Scientist: The target is a methylated-DNA-[protein]-cysteine S-methyltransferase DNA binding domain-containing protein: MDDGYTDRVLDLVERIPPGQVLSYGAIAEILGEGGPRQVGRVMAMDGGAVAWWRVVRADGSLTAAHGMGAQEHYAEEGTPMRASGHAVDMSRALWQYRD

The starting minibinder is: GIEEYEYIFEFPSGKKETVTLSVSDDELEVYNDKMLVIIALNNLVNYYGYMKGNKKVKKNAKKFLKLIKSGNEKEFLKELEEVMQ

Computed backbone of the complex, before any changes:
Amino acid sequence: MDDGYTDRVLDLVERIPPGQVLSYGAIAEILGEGGPRQVGRVMAMDGGAVAWWRVVRADGSLTAAHGMGAQEHYAEEGTPMRASGHAVDMSRALWQYRD
Amino acid sequence: GIEEYEYIFEFPSGKKETVTLSVSDDELEVYNDKMLVIIALNNLVNYYGYMKGNKKVKKNAKKFLKLIKSGNEKEFLKELEEVMQ
């Protein structure tokens, strides 16, 4: 198993500021390797050690990986949410990553 | 759709924690039952380490994730509870 890819994904996730998020695809684009599916697998298998609630789908919706506590994290961090409260408002919450 | 899966984990003390996962149809095509359990156990590590702010859980997170991925659920729950004491 390639632990180097896992580490690169998790290191990037740890850099996401409170109240901001990245999508699975945005992480893959920033790293320049893999795709949203591969990032999703890393988060499912190893995300418990990082701020995994800050990684969401491109439309702001949550995944199985967000089961416990994601909404409480968003409330604590002031993460912009869509009106329903069930998805992150990506237009305001998306981290504008710069190298 | 979305299906909800409920996982109840019991610590050696008898304390129970419930994790509910909301799983989409496309995720069910990718994740088998064993992987869903791994996701639920990852949720416990994050919950105690980040939500509850337990520094010892955060320090041991990589060890816990190894136990979870190798299928050592009972040992993980034992060690997690010990760390939180």

Colleague: All structures and binding effects here are model predictions, so experiments might show something different.

Scientist: Binder Asn46 touches target Gly48, Trp52 and Trp53, hydrogen-bonding to Trp52 and the Val50 backbone. Would N46Q make the binder hold on more firmly?

Colleague: No, less firmly, by prediction, so Asn46 stays. Glutamine trades those bonds for one to the target's Ala65 backbone. It may be too long for this spot.

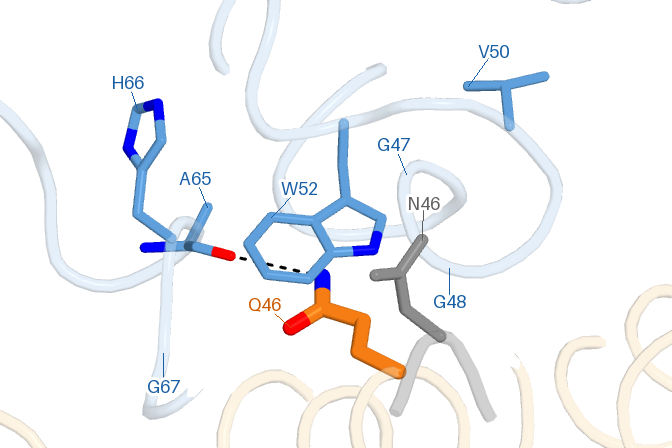
N46Q, with the old side chain gray, the new one orange, and target residues including Val50, Trp52 and Ala65 blue. Each close-up shows one of several predicted models, with close polar atoms joined by dashes; some don't hold up in repeat predictions, and the text doesn't count them.

Scientist: Binder Met51, in helix 2, rests against target Gly69, Glu72 and His73. Which way does M51N shift affinity?

Colleague: Sharply upward, in the prediction, making this the working design. Asparagine hydrogen-bonds to Glu72, His73 and the Gly69 backbone, apparently satisfying polar groups that methionine only covers.

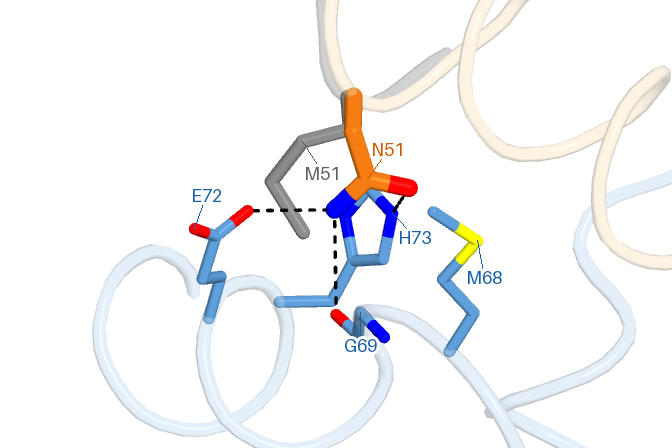
M51N beside target Gly69, Glu72 and His73.

Scientist: Binder Val30 grazes target Arg37, and binder Leu65 meets target Asp46 and Ala49. Does V30E with L65I improve binding?

Colleague: Yes, predicted binding improves, and both carry forward. Glu30 forms salt bridges with target Arg37 and Arg41, while Ile65 meets target Asp46 and Gly48. Charge pairing is a plausible reason, though either mutation could be responsible.

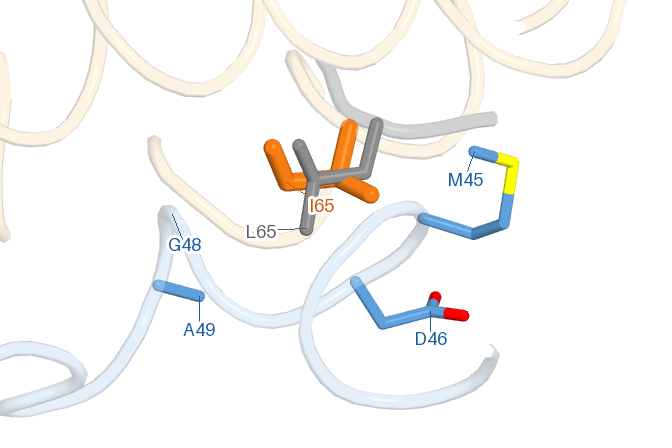
L65I near target Asp46, Gly48 and Ala49.

Scientist: Binder Glu17 just reaches target Met68, and binder Ala61 touches target Ala49. Any benefit from E17K with A61T?

Colleague: None. The pair is a predicted liability and is dropped. Lys17 lies against Met68 and Thr61 against Ala49, but binder Asn43 loses its Met68 packing and its bond to the target's Gly67 backbone, which may explain the decline.

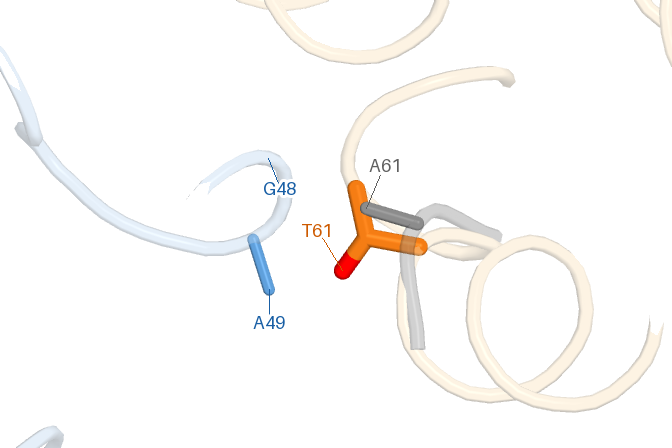
A61T beside target Gly48 and Ala49.

Scientist: Binder Met35, in helix 2, leans on target Arg41 and Met45. Is M35E likely to hurt?

Colleague: No, predicted binding stays about the same, and the mutation is not adopted. Glutamate keeps the Met45 contact and pairs with Arg41, a gain perhaps offset by the cost of shedding water.

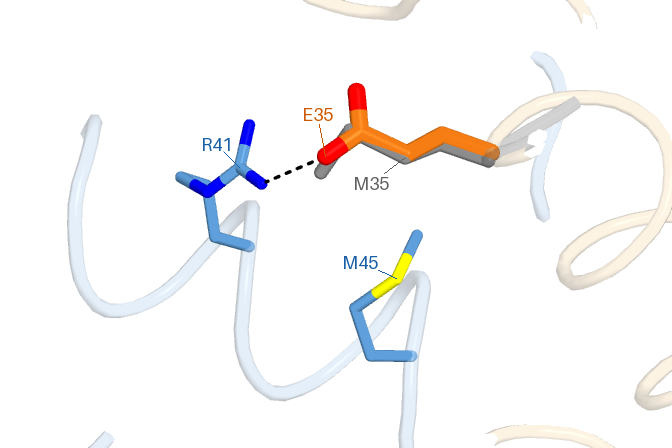
M35E with target Arg41 and Met45.

Scientist: Binder Asn46 bonds to target Trp52 and the Gly48 and Val50 backbones. Does N46G, combined with M35E, weaken the interaction?

Colleague: No, the modelled interaction tightens, and both join the working design. Glu35 pairs with target Arg41, Gly46 makes only faint contact, and binder Asn42 switches a backbone bond from target Met45 to Met43. Since M35E alone is neutral, glycine probably helps, alone or in combination, perhaps by relieving crowding.

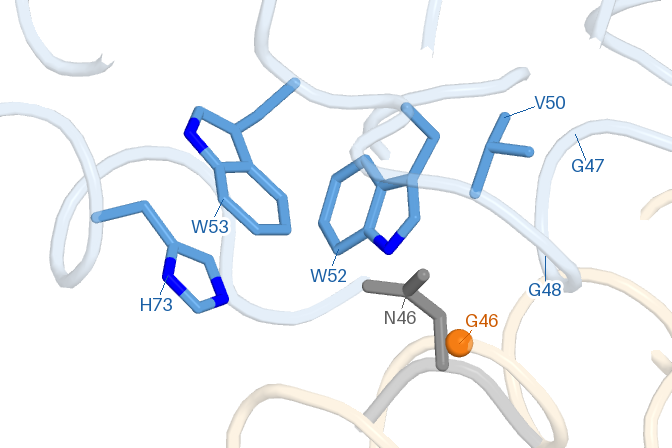
N46G facing target Gly48, Val50 and Trp52.

Scientist: Binder Ile38 sits against target Met45. Would I38L give a firmer hold?

Colleague: No, the predicted hold is about as firm, so Ile38 stays. Leucine covers Met45 too, suggesting either hydrophobic shape serves.

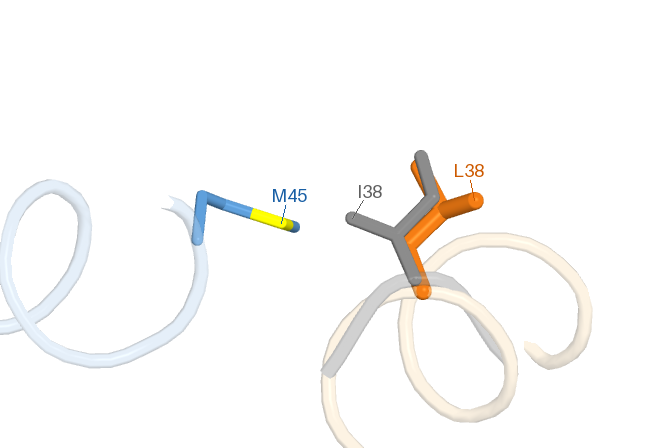
I38L beside target Met45.

Scientist: Binder Ser24 hydrogen-bonds to target Arg57. Binder Tyr50 covers target Ala49, Val50 and Trp53, bonding to the Ala49 backbone. Where do S24A and Y50F together move affinity?

Colleague: In neither direction, as computed, and neither is kept. Both hydrogen bonds vanish while phenylalanine preserves the packing, so these hydroxyls seem dispensable.

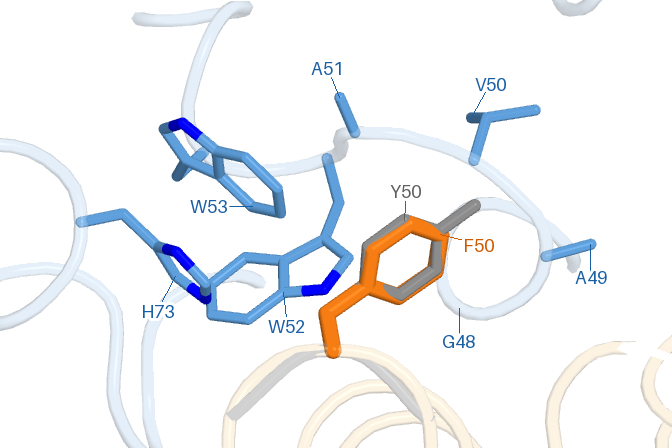
Y50F among target Ala49, Val50 and Trp53.

Scientist: Binder Asn42 bonds to the target backbone at Met43, Ala44 and Gly48. Does the N42R mutant bind better than the working design?

Colleague: No, predicted binding is on a par, so Asn42 remains. Arginine bonds to the backbone of target Met43, Ala44 and Ala65, apparently an even exchange.

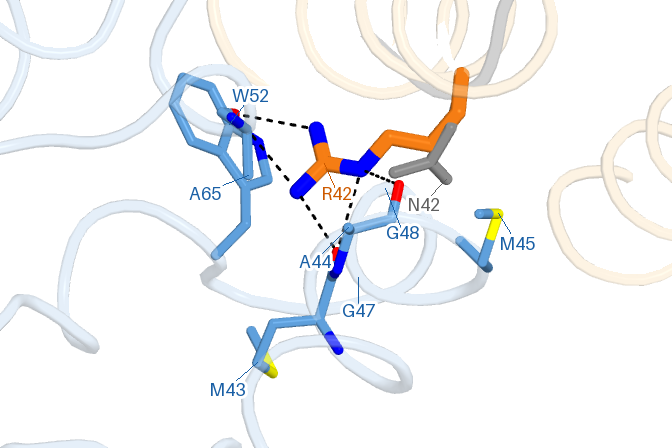
N42R near target Met43, Ala44, Gly48 and Ala65.

Scientist: Binder Asp26 forms a salt bridge with target Arg57, and binder Tyr47 lies on target Met68. Any benefit from D26W with Y47V?

Colleague: None. The predicted loss is large, and both are discarded. Neither new residue keeps a stable contact, and binder Ser24 and Glu27 lose their bonds to Arg57. Removing a charge and a large ring probably loosens both patches.

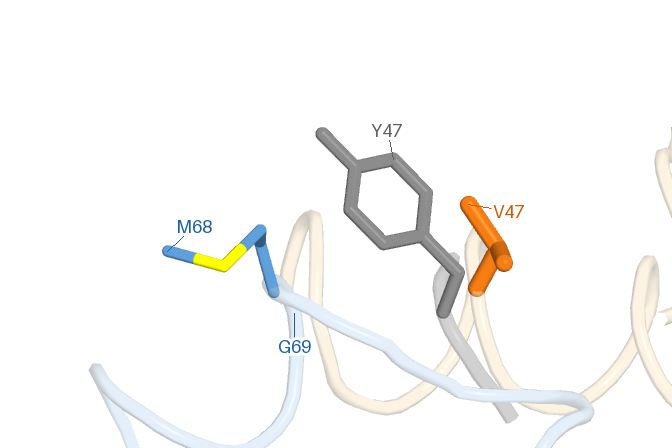
Y47V with target Met68 and Gly69.

Scientist: Binder Leu44 also touches target Met68, while binder Ile65 now meets target Asp46 and Ala49. Is L44R with I65L likely to hurt?

Colleague: Yes, it is expected to hurt badly, so neither stays. Leu65 keeps those contacts, but Arg44 leaves Met68, and the binder's bonds to target Arg57 disappear. I suspect the charge at a hydrophobic contact, though L44R is not tried alone.

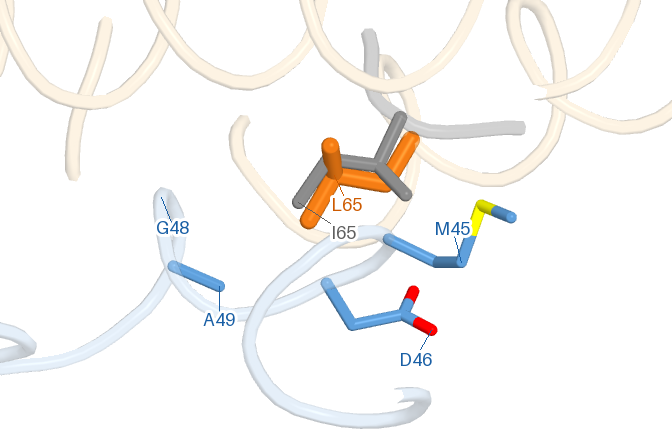
I65L beside target Asp46 and Ala49.

Scientist: Binder Val19, in strand 2, contacts target Met68, and binder Asp26 still pairs with target Arg57. Does V19Y with D26W weaken the interaction?

Colleague: Yes, the modelled interaction weakens, and the pair is dropped. Tyr19 still reaches Met68 and Trp26 rests on Arg57, but that arginine loses its salt bridges and hydrogen bond. Packing seems a poor substitute for charge pairing there.

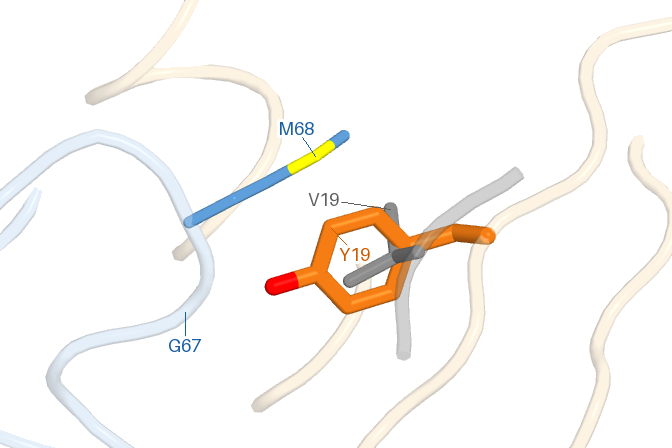
V19Y near target Gly67 and Met68.

Scientist: Binder Glu30 pairs with target Arg37 and Arg41, and binder Glu35 with Arg41. Would E30Q with E35M hold more firmly?

Colleague: No, about as firmly, by prediction, and the glutamates stay. Gln30 bonds to the Arg37 backbone, and Met35 touches target Met45. The salt bridges are gone, suggesting they contribute little in this design.

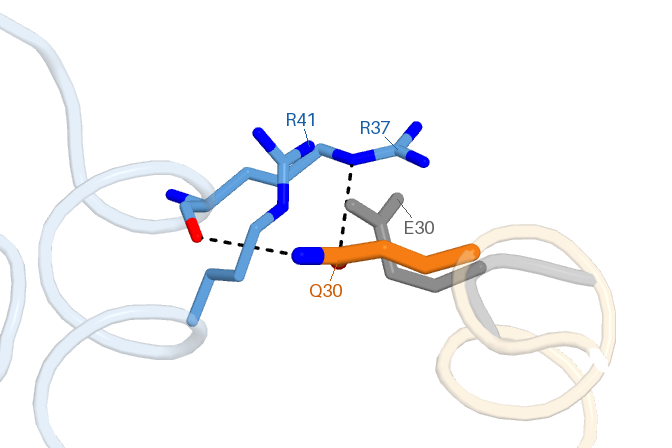
E30Q with target Arg37 and Arg41.

Scientist: Binder Asn43, in helix 2, bonds to the backbone of target Ala64, Gly67 and Met68. Which way does N43W shift affinity?

Colleague: Steeply downward, as modelled, so Asn43 stays. Tryptophan touches Met68 but makes none of those bonds, and binder Ser24 and Asp26 lose their bonds to target Arg57. Its bulk may push the binder off this loop.

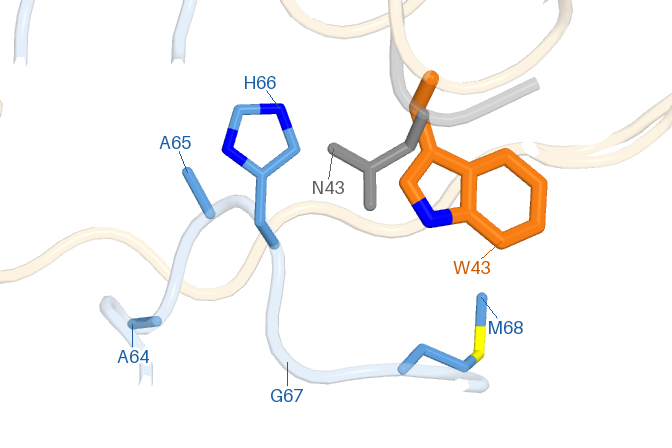
N43W beside target Ala64, Gly67 and Met68.

Scientist: Binder Tyr47 covers target Met68, and binder Tyr50 covers target Ala49, Val50 and Trp53. Does Y47L with Y50L improve binding?

Colleague: No, predicted binding declines greatly, and the tyrosines remain. The leucines reach the same residues, but the bond to Ala49 goes, as do some of the bonds from binder Asn42 and Asn43 to the target backbone. Given the phenylalanine mutant, losing one or both rings probably matters more than losing Tyr50's hydroxyl.

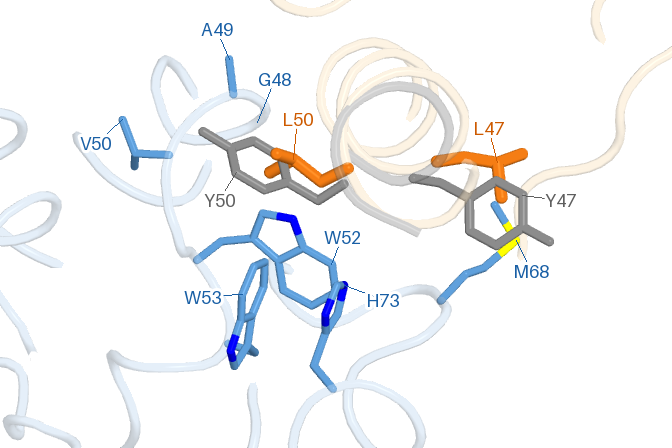
Y47L and Y50L near target Ala49, Val50, Trp53 and Met68.

Scientist: Binder Asp26 pairs with target Arg57, and binder Tyr50 bonds to target Ala49. Any benefit from D26E with Y50F?

Colleague: No predicted benefit or harm, so the working design stands. Phenylalanine again keeps the packing, while Glu26 only brushes Arg57. That salt bridge seems expendable while binder Ser24 and Glu27 still hold the arginine.

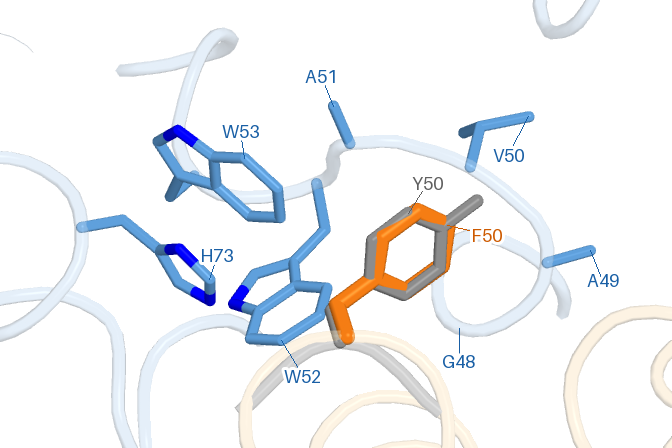
Y50F facing target Ala49, Val50 and Trp53.

Scientist: Binder Ser24 bonds to target Arg57, and binder Glu35 meets target Arg41 and Met45. Does S24W with E35W weaken the interaction?

Colleague: Yes, predicted binding weakens, and both are dropped. Trp24 touches target Arg57 and Ser61 and bonds to the Leu62 backbone, while Trp35 covers Arg41 and Met45 without a salt bridge. Binder Glu27 loses its pairing with Arg57, possibly through crowding.

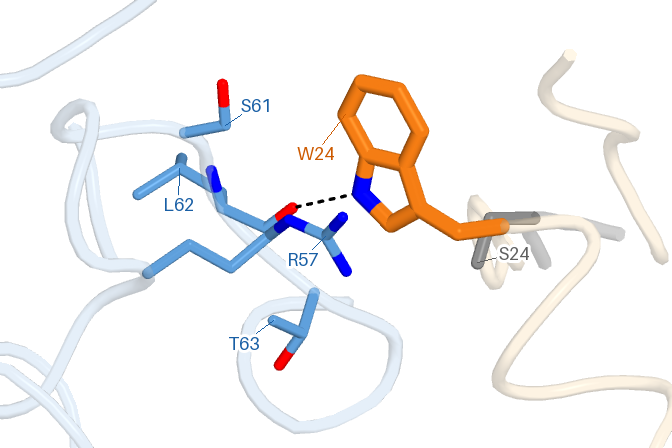
S24W near target Arg57, Ser61 and Leu62.

Scientist: Which design is best overall?

Colleague: The one carrying V30E, M35E, N46G, M51N and L65I, with a confidently modelled interface and far better predicted binding than the start: GIEEYEYIFEFPSGKKETVTLSVSDDELEEYNDKELVIIALNNLVGYYGYNKGNKKVKKNAKKFIKLIKSGNEKEFLKELEEVMQ

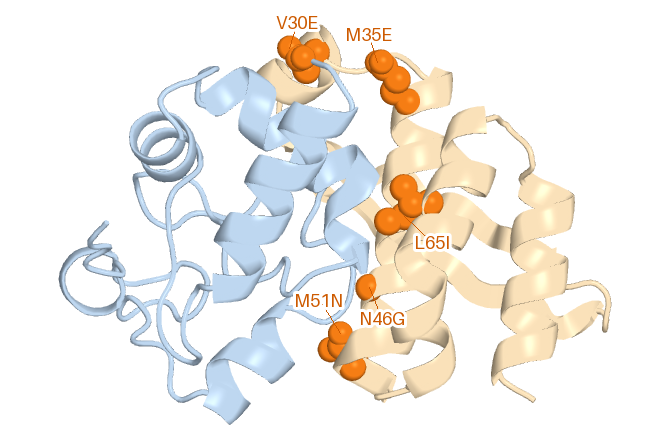
The final complex, with the target pale blue, the binder pale orange and the changed side chains as orange spheres.

Scientist: What does this target want from a binder?

Colleague: The predictions favor a helix 2 that fits closely along the target's loops. That means compact hydrogen-bonding residues, with Asn43 against the backbone around target Gly67 and Asn51 beside target Glu72 and His73, and probably minimal bulk at binder position 46. They favor binder Leu44 and Tyr47 over target Met68, an aromatic ring at binder position 50, and an acidic partner, especially binder Glu27, for target Arg57. Binder positions 30, 35, 38 and 42 appear more forgiving.

They disfavor lengthening binder residue 46 or placing tryptophan at 43. Less certainly, since these mutations come in pairs, they also disfavor tryptophan at 24 or 26, a positive charge at 44, and smaller aliphatic side chains in place of the rings at 47 and 50.